# Fitting a minibinder to an Elioraea serine protease

A protease surface poses a mixed chemical problem: greasy side chains favor burial, while charged groups and exposed backbone need partners to replace the water they lose. Here a 72-residue minibinder faces that problem on a serine protease from Elioraea. All structures are modelled, and binding outcomes are predicted from them, not measured.

Target sequence: MSVPVYAASSIQATIAASYAAVHVGGNGSPRTIGSAVAFDETHVLTNAHVLRSGGVAVTEAVLVRKDGTRAKARVLARSDRMDLAVLVAPRGFLAPAQRVSAGIREGQPVWAAGSSASGPVSASGWISRTAMNVPAFGPGLVARMDAALGFSGGPVLDEAGRVVGITTALRDVGPAGLADGVRPDQPRPRREVFLISIVAAEAEARRLITAAR

Starting binder: MKVEEKDGYLYVFDDNDKLLLKIKLKKVKSVKRKKQNGIPYIEIETKKGNIYVIMTDDNGIASNVFSTKDED

Backbone model:
């Protein structure tokens, strides 16, 4: 697996401009960290499940850019159709990401952006399935990549730095992941990750923004 | 799919008695049998807000477990 220099530059440019970590809670409460990507000048997409503190839906979150700059964001709406939510952030806090409209292929290389306790992280992999609907999560794709906690709600990017999907959930296809509290700490082979399709997410975001007016 | 509670755990099996999920009952907020577009699935929500979805694949053949939690 290799990444051309141009593809790496485009990916890093999108992350710098359009990615934010999502912090929920944290004023003396346990803090949840997820991810988000800018949809337009004031709207930001994340997973609905990220916007919870102690299992309870929140009305605001803090967005943190890669450079550490922070802003409050208000929860505009949660989808009742997929695991997606829209935040409102200060105008100009993030630049909107470019998004694909079609043409995702099996084997296509992709990069996910996320956050860890130590700051921004990324993962690489490839699309393993171009169409799958998962109830509660939505229509999407599957990628083989080593995404982890803190990637949920964040972008998965193509070689040109365009969003192909929203990192949402792990796909467990084997017996090794069946027992609660018993997981092999084995990063090999790569994990499978379910992504909400950006085409679906964009349509839903527009619906939610319109309905909130 | 079959759901069984035993010895403080919730178990989910496929129709061939293959274990798909084992989770401590004390962590579980809800277990629901649901349908979407006529396709049945099981949704489990934890008290911390993580979600598990257990369903067959698009062809109705193999069972899959999707989760928002990536560690035990």

Each round alters the baseline, the best design so far. Residues belong to the binder unless marked as the target's.

## Leu20Val/Asp70Pro

Problem: What happens when a strand leucine shrinks and a loop aspartate becomes proline?

Solution: Predicted binding goes down. Pro70 still rests against target Ala148, Leu149 and Leu170, but loses aspartate's salt bridge to target Arg191 and its hydrogen bonds, a plausible cost. Position 20 has no steady contact either way.

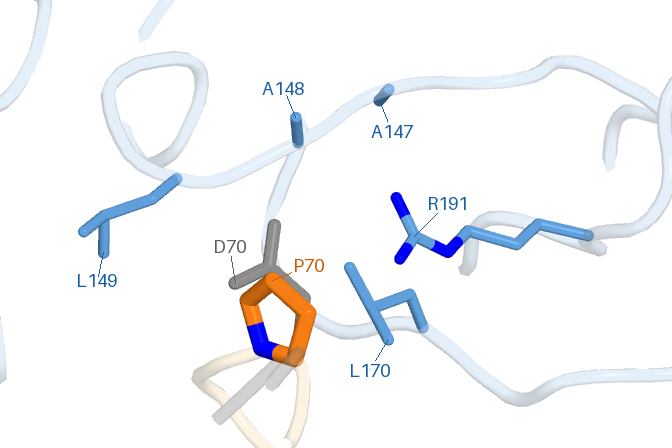
Asp70Pro beside target Leu149 and Arg191, with the old side chain gray, the new one orange and target residues blue. These views use one predicted model apiece and draw its polar contacts as dashes; the text counts only contacts that most of the models share.

## Val65Trp/Ser67Thr

Problem: How do a large aromatic on the last strand and a nearby threonine fare?

Solution: They score above the baseline and replace it. Val65 offered a backbone hydrogen bond to target Asp172; Trp65 instead nestles among target Met132, Val134, Val142, Leu170 and Phe194, probably burying more nonpolar surface. Thr67 meets target His49 and Phe137. The pose shifts, and Phe66 takes over Ser67's backbone bond to target Leu170.

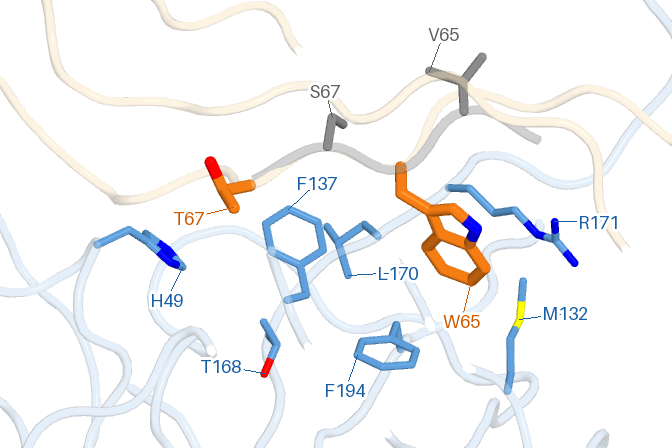
Val65Trp/Ser67Thr with target His49, Met132, Phe137 and Phe194.

## Lys22Arg/Asn64Phe/Phe66Pro

Problem: Does the last strand accept phenylalanine and proline, with arginine swapped in elsewhere?

Solution: The predicted loss is large. Proline lacks an amide hydrogen, and position 66 loses its backbone bond to target Leu170 and most of its packing, the likeliest cause. Position 64 remains marginal, and 22 has no steady contact.

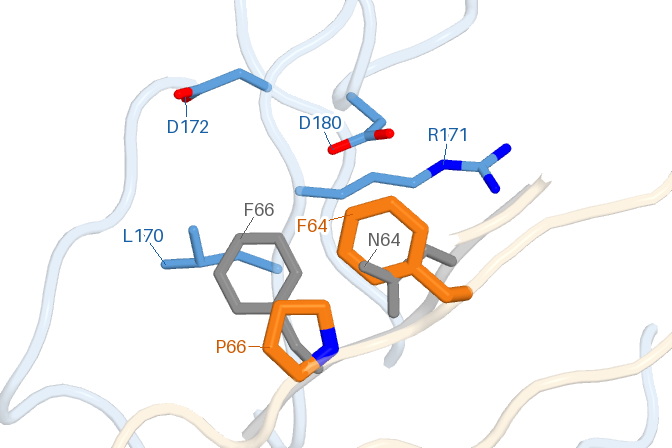
Phe66Pro and Asn64Phe near target Leu170 and Arg171.

## Thr68Tyr/Asp70Ser

Problem: What follows from enlarging one tail residue and neutralizing another?

Solution: The variant scores far below the baseline. Tyr68 extends its packing from target Leu149 to Ala148 and Leu170, while Ser70 preserves the backbone bond to target Ile33. These contacts do not explain the drop.

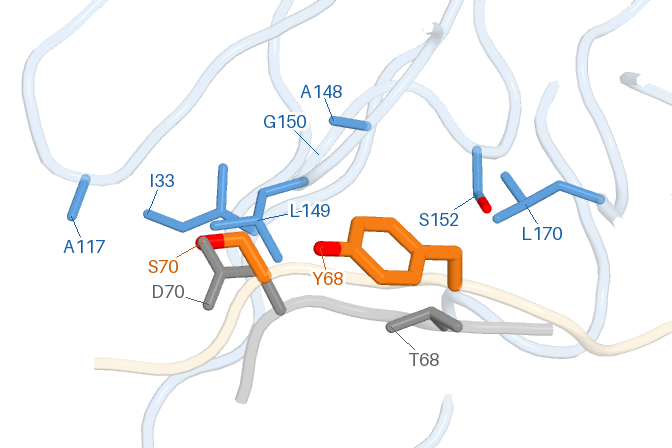
Thr68Tyr/Asp70Ser among target Ile33, Ala148, Leu149 and Leu170.

## Val53Ala/Asp70Glu

Problem: What if a strand valine shrinks while the tail aspartate lengthens?

Solution: Computed binding falls sharply. Ala53 keeps target Phe137 but loses target Val134 and Pro135. Glu70 retains aspartate's contacts with target Ile33 and Leu149. This round cannot separate the two effects.

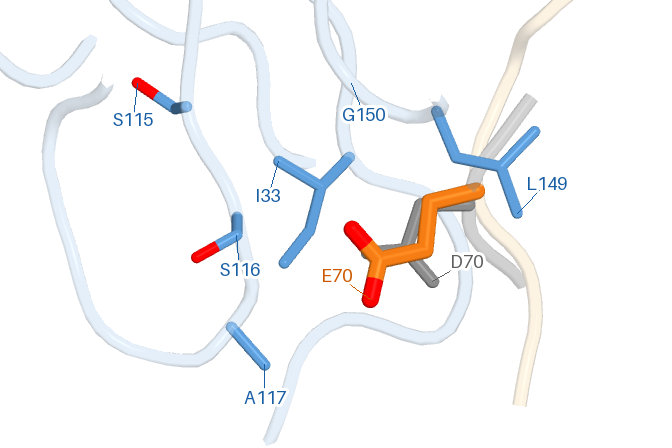
Asp70Glu near target Ile33 and Leu149.

## Ile51Val/Val53Glu/Lys69Asn

Problem: How does a smaller, more acidic strand fare with asparagine in the tail?

Solution: It is a far poorer predicted binder, with no reliable placement. Ile51 and Val53 had covered target Phe137, a nonpolar neighbor that probably suits glutamate poorly. Asparagine may also be too short to copy Lys69's hydrogen bond to the backbone of target Arg52.

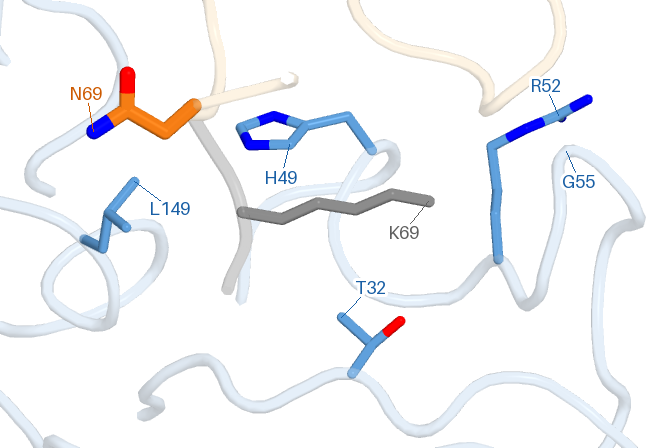
Lys69Asn, laid onto the earlier pose, near target Thr32, His49 and Arg52.

## Gln36Met/Phe66Pro

Problem: What does proline at 66 do when paired with methionine at 36?

Solution: The pair is predicted to destabilize the complex greatly, leaving the pose uncertain. Methionine cannot reproduce Gln36's hydrogen bond to target Asn133, and proline again seems ill suited to backbone pairing with target Leu170.

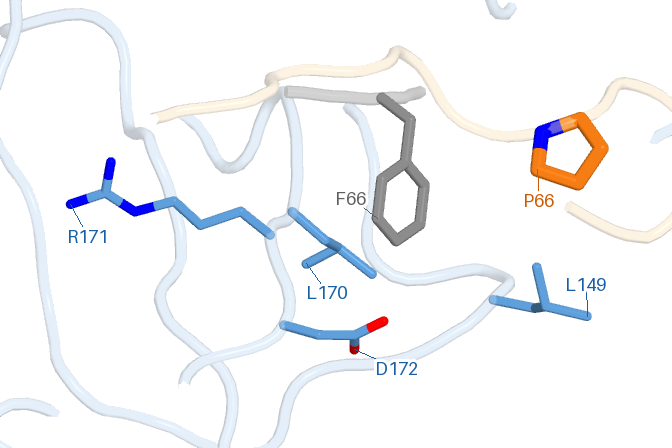
Phe66Pro, laid onto the earlier pose, beside target Leu170 and Arg171.

## Glu45Asn/Glu71Ile

Problem: What is the effect of removing a strand acid and a tail acid?

Solution: Predicted binding drops steeply, and no dependable pose emerges. Glu45 had formed a salt bridge with target Arg52, and Glu71 a hydrogen bond to the backbone of target Gly54. Losing either could matter.

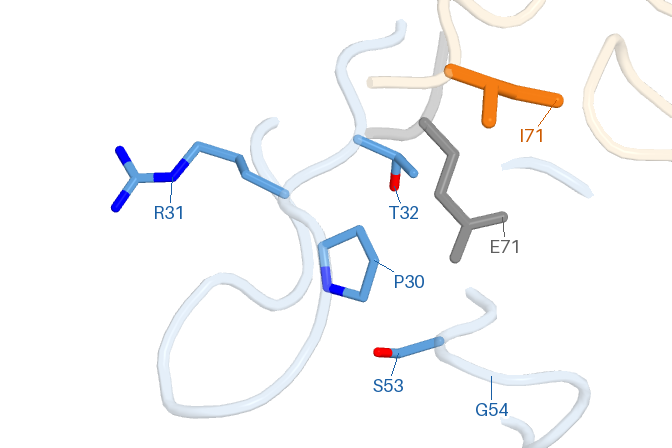
Glu71Ile near target Pro30, Arg31 and Gly54.

## Leu19Gln/Lys48His

Problem: How do glutamine and histidine fare in these two loops?

Solution: Computed binding is essentially unchanged, and the baseline stays. Position 19 has no steady contact. His48 only grazes target Gly54 and Gly55, so Lys48's backbone bond to the latter appears dispensable.

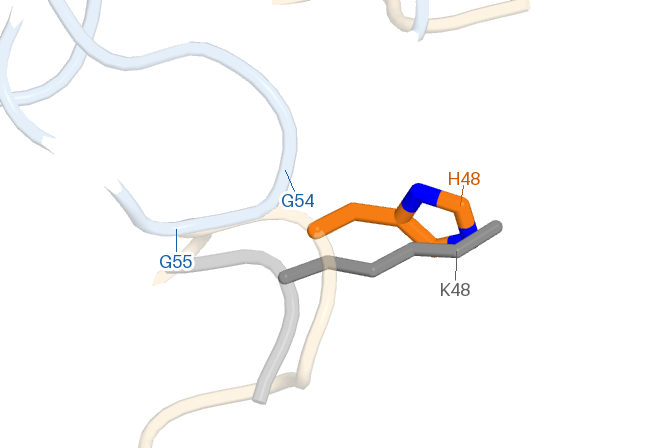
Lys48His beside target Gly54 and Gly55.

## Glu43Lys/Asp57Met/Phe66Trp

Problem: What comes of replacing two strand acids and enlarging the ring at 66?

Solution: A large predicted loss follows, without a trustworthy pose. Glu43 and Asp57 had only brushed the target. Tryptophan may fit poorly where Phe66 lay against target Leu170 and Arg171, though the charge changes could also contribute.

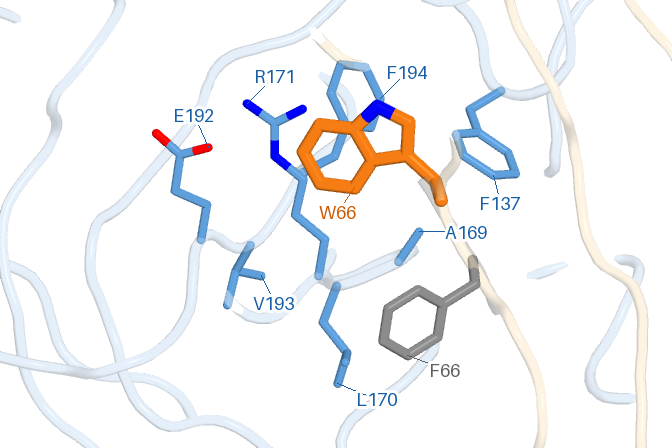
Phe66Trp near target Leu170, Arg171 and Phe194.

## Glu43Asp/Glu71Gln

Problem: What happens when one glutamate shortens and another becomes an amide?

Solution: The design scores far below the baseline and cannot be placed confidently. Glu43 had scarcely reached target Ala136. Glutamine could still hydrogen-bond to target Gly54, so the charge at 71, near target Arg31, may matter.

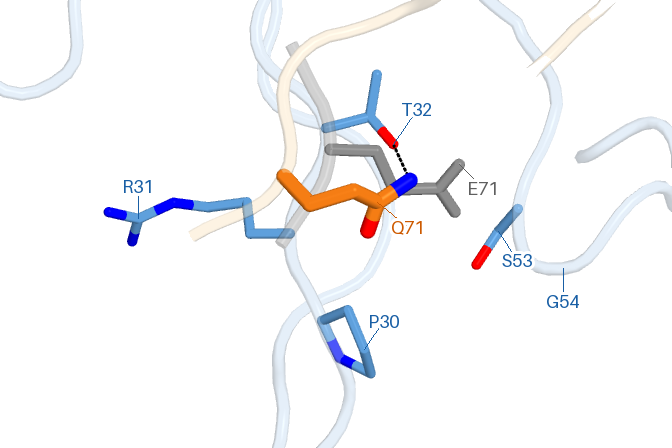
Glu71Gln near target Pro30, Arg31 and Gly54.

## Asp57Asn/Asp58Glu/Glu71Asp

Problem: How do three conservative swaps of acidic residues fare?

Solution: They give a poorer predicted binder. Position 58 loses its salt bridge to target Arg129, and 57 its faint contact there. Asp71 bonds to target Thr32 instead of Gly54. Reach may matter alongside charge.

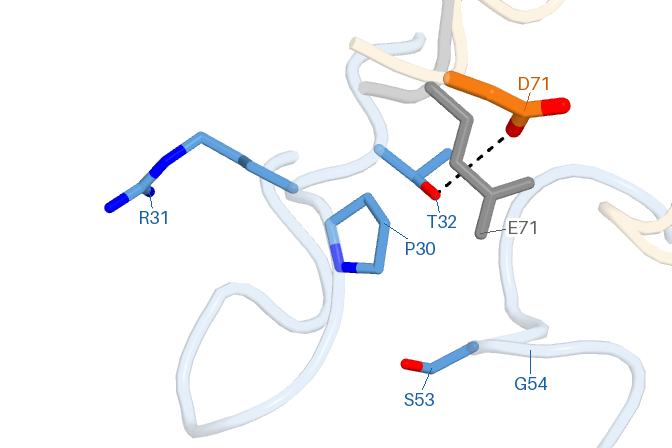
Glu71Asp near target Thr32 and Gly54.

## Tyr41Glu/Ser63Val

Problem: What if a strand aromatic turns acidic and a strand serine turns nonpolar?

Solution: Computed binding goes far down. Val63 still touches target Arg171 but lacks serine's hydrogen bond. Glu41 still meets target Pro135, although a carboxylate is probably a poorer partner for that ring than tyrosine.

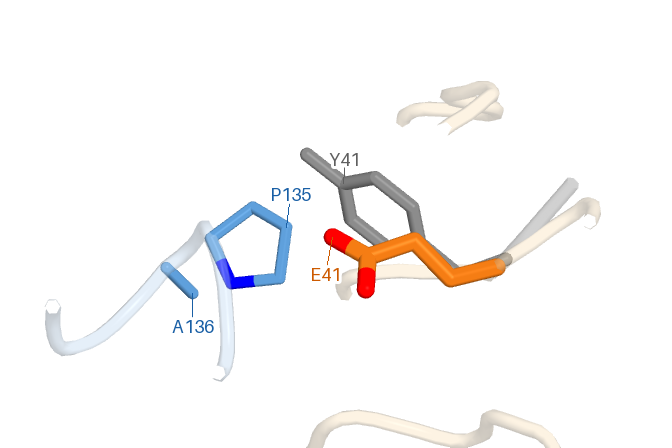
Tyr41Glu beside target Pro135 and Ala136.

## Gln36Lys/Glu43Asp

Problem: What does lysine at 36 do alongside a shorter acid at 43?

Solution: The predicted complex is greatly destabilized, its pose unresolved. Lysine may not replace Gln36's fit against target Asn133 and Pro135. However, Glu43Asp now appears in two large losses, so it is also suspect despite Glu43's slight contact.

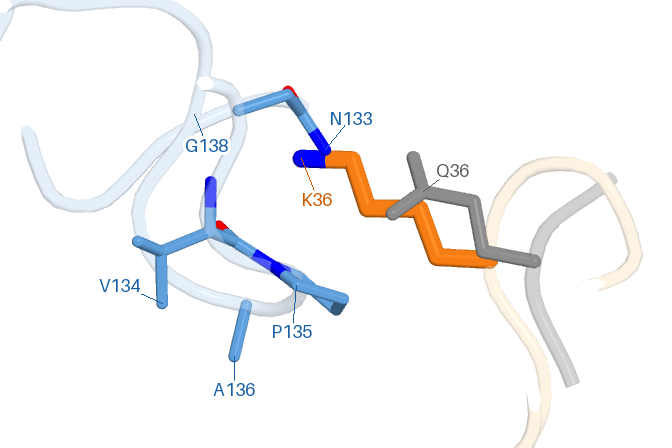
Gln36Lys, laid onto the earlier pose, near target Asn133 and Pro135.

## Met55His/Phe66Tyr

Problem: How do two polar rings fare on neighboring strands?

Solution: They are predicted to stabilize the complex and become the baseline. Tyr66 keeps phenylalanine's contacts with target Leu170 and Arg171 and adds a hydrogen bond to target Asp172, plausibly the benefit. His55 preserves methionine's packing on target Val134 and Pro135. Neither swap is tested alone.

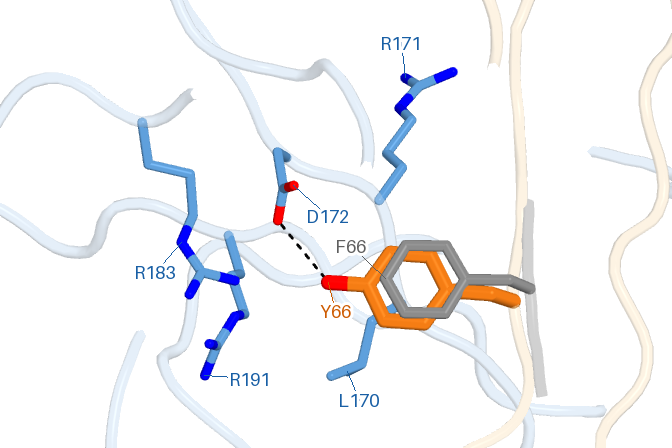
Phe66Tyr with target Leu170, Arg171 and Asp172.

## Leu19Arg/Lys29Leu/Val53Ala

Problem: What happens when a positive charge moves from strand to loop and Val53 shrinks?

Solution: The result is a predicted gain, and all three swaps are kept. Leu29 removes a positive charge near target Arg52, probably easing repulsion. Arg19 has no steady contact. Ala53 again keeps only target Phe137, so that trimming is tolerable here, which suggests Asp70Glu contributed to the earlier loss.

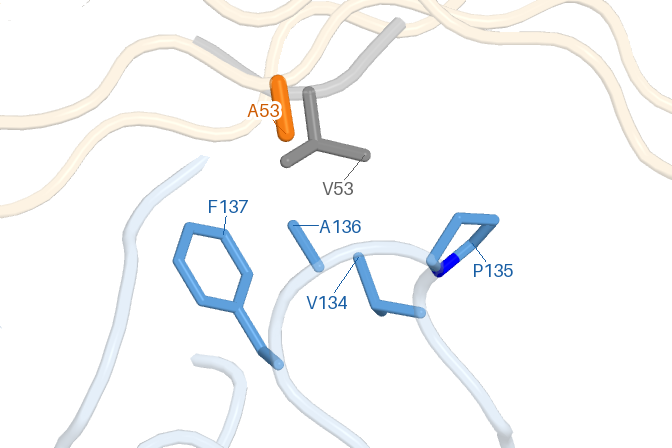
Val53Ala beside target Val134, Pro135 and Phe137.

## The resulting design

The best design carries Leu19Arg/Lys29Leu/Val53Ala/Met55His/Val65Trp/Phe66Tyr/Ser67Thr. It is a far better predicted binder than the start, with a confidently modelled interface.

Final binder: MKVEEKDGYLYVFDDNDKRLLKIKLKKVLSVKRKKQNGIPYIEIETKKGNIYAIHTDDNGIASNWYTTKDED

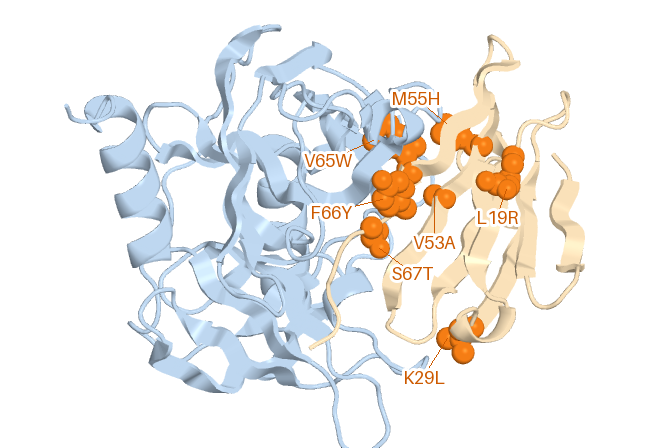
The final complex, with the target pale blue, the binder pale orange and changed side chains as orange spheres.

## What this target wants

The predictions favor tryptophan at 65, filling the patch around target Met132, Val134 and Phe194, and tyrosine at 66, pairing with the backbone of target Leu170 and hydrogen-bonding to target Asp172 and Arg191. Ile51, Ala53 and Thr67 cover target Phe137, while Gln36, Tyr41 and His55 pack against target Pro135.

They also favor keeping the polar partners: Ser63 for target Arg171, Glu45 for target Arg52, and the tail's Thr68, Lys69 and Asp70 for hydrogen bonds to the target's backbone.

They disfavor proline or tryptophan at 66, acids at 41 or 53, positive charge at 29, and replacing Glu43, Asp70 or Glu71. Because swaps always come in groups, each preference remains an inference.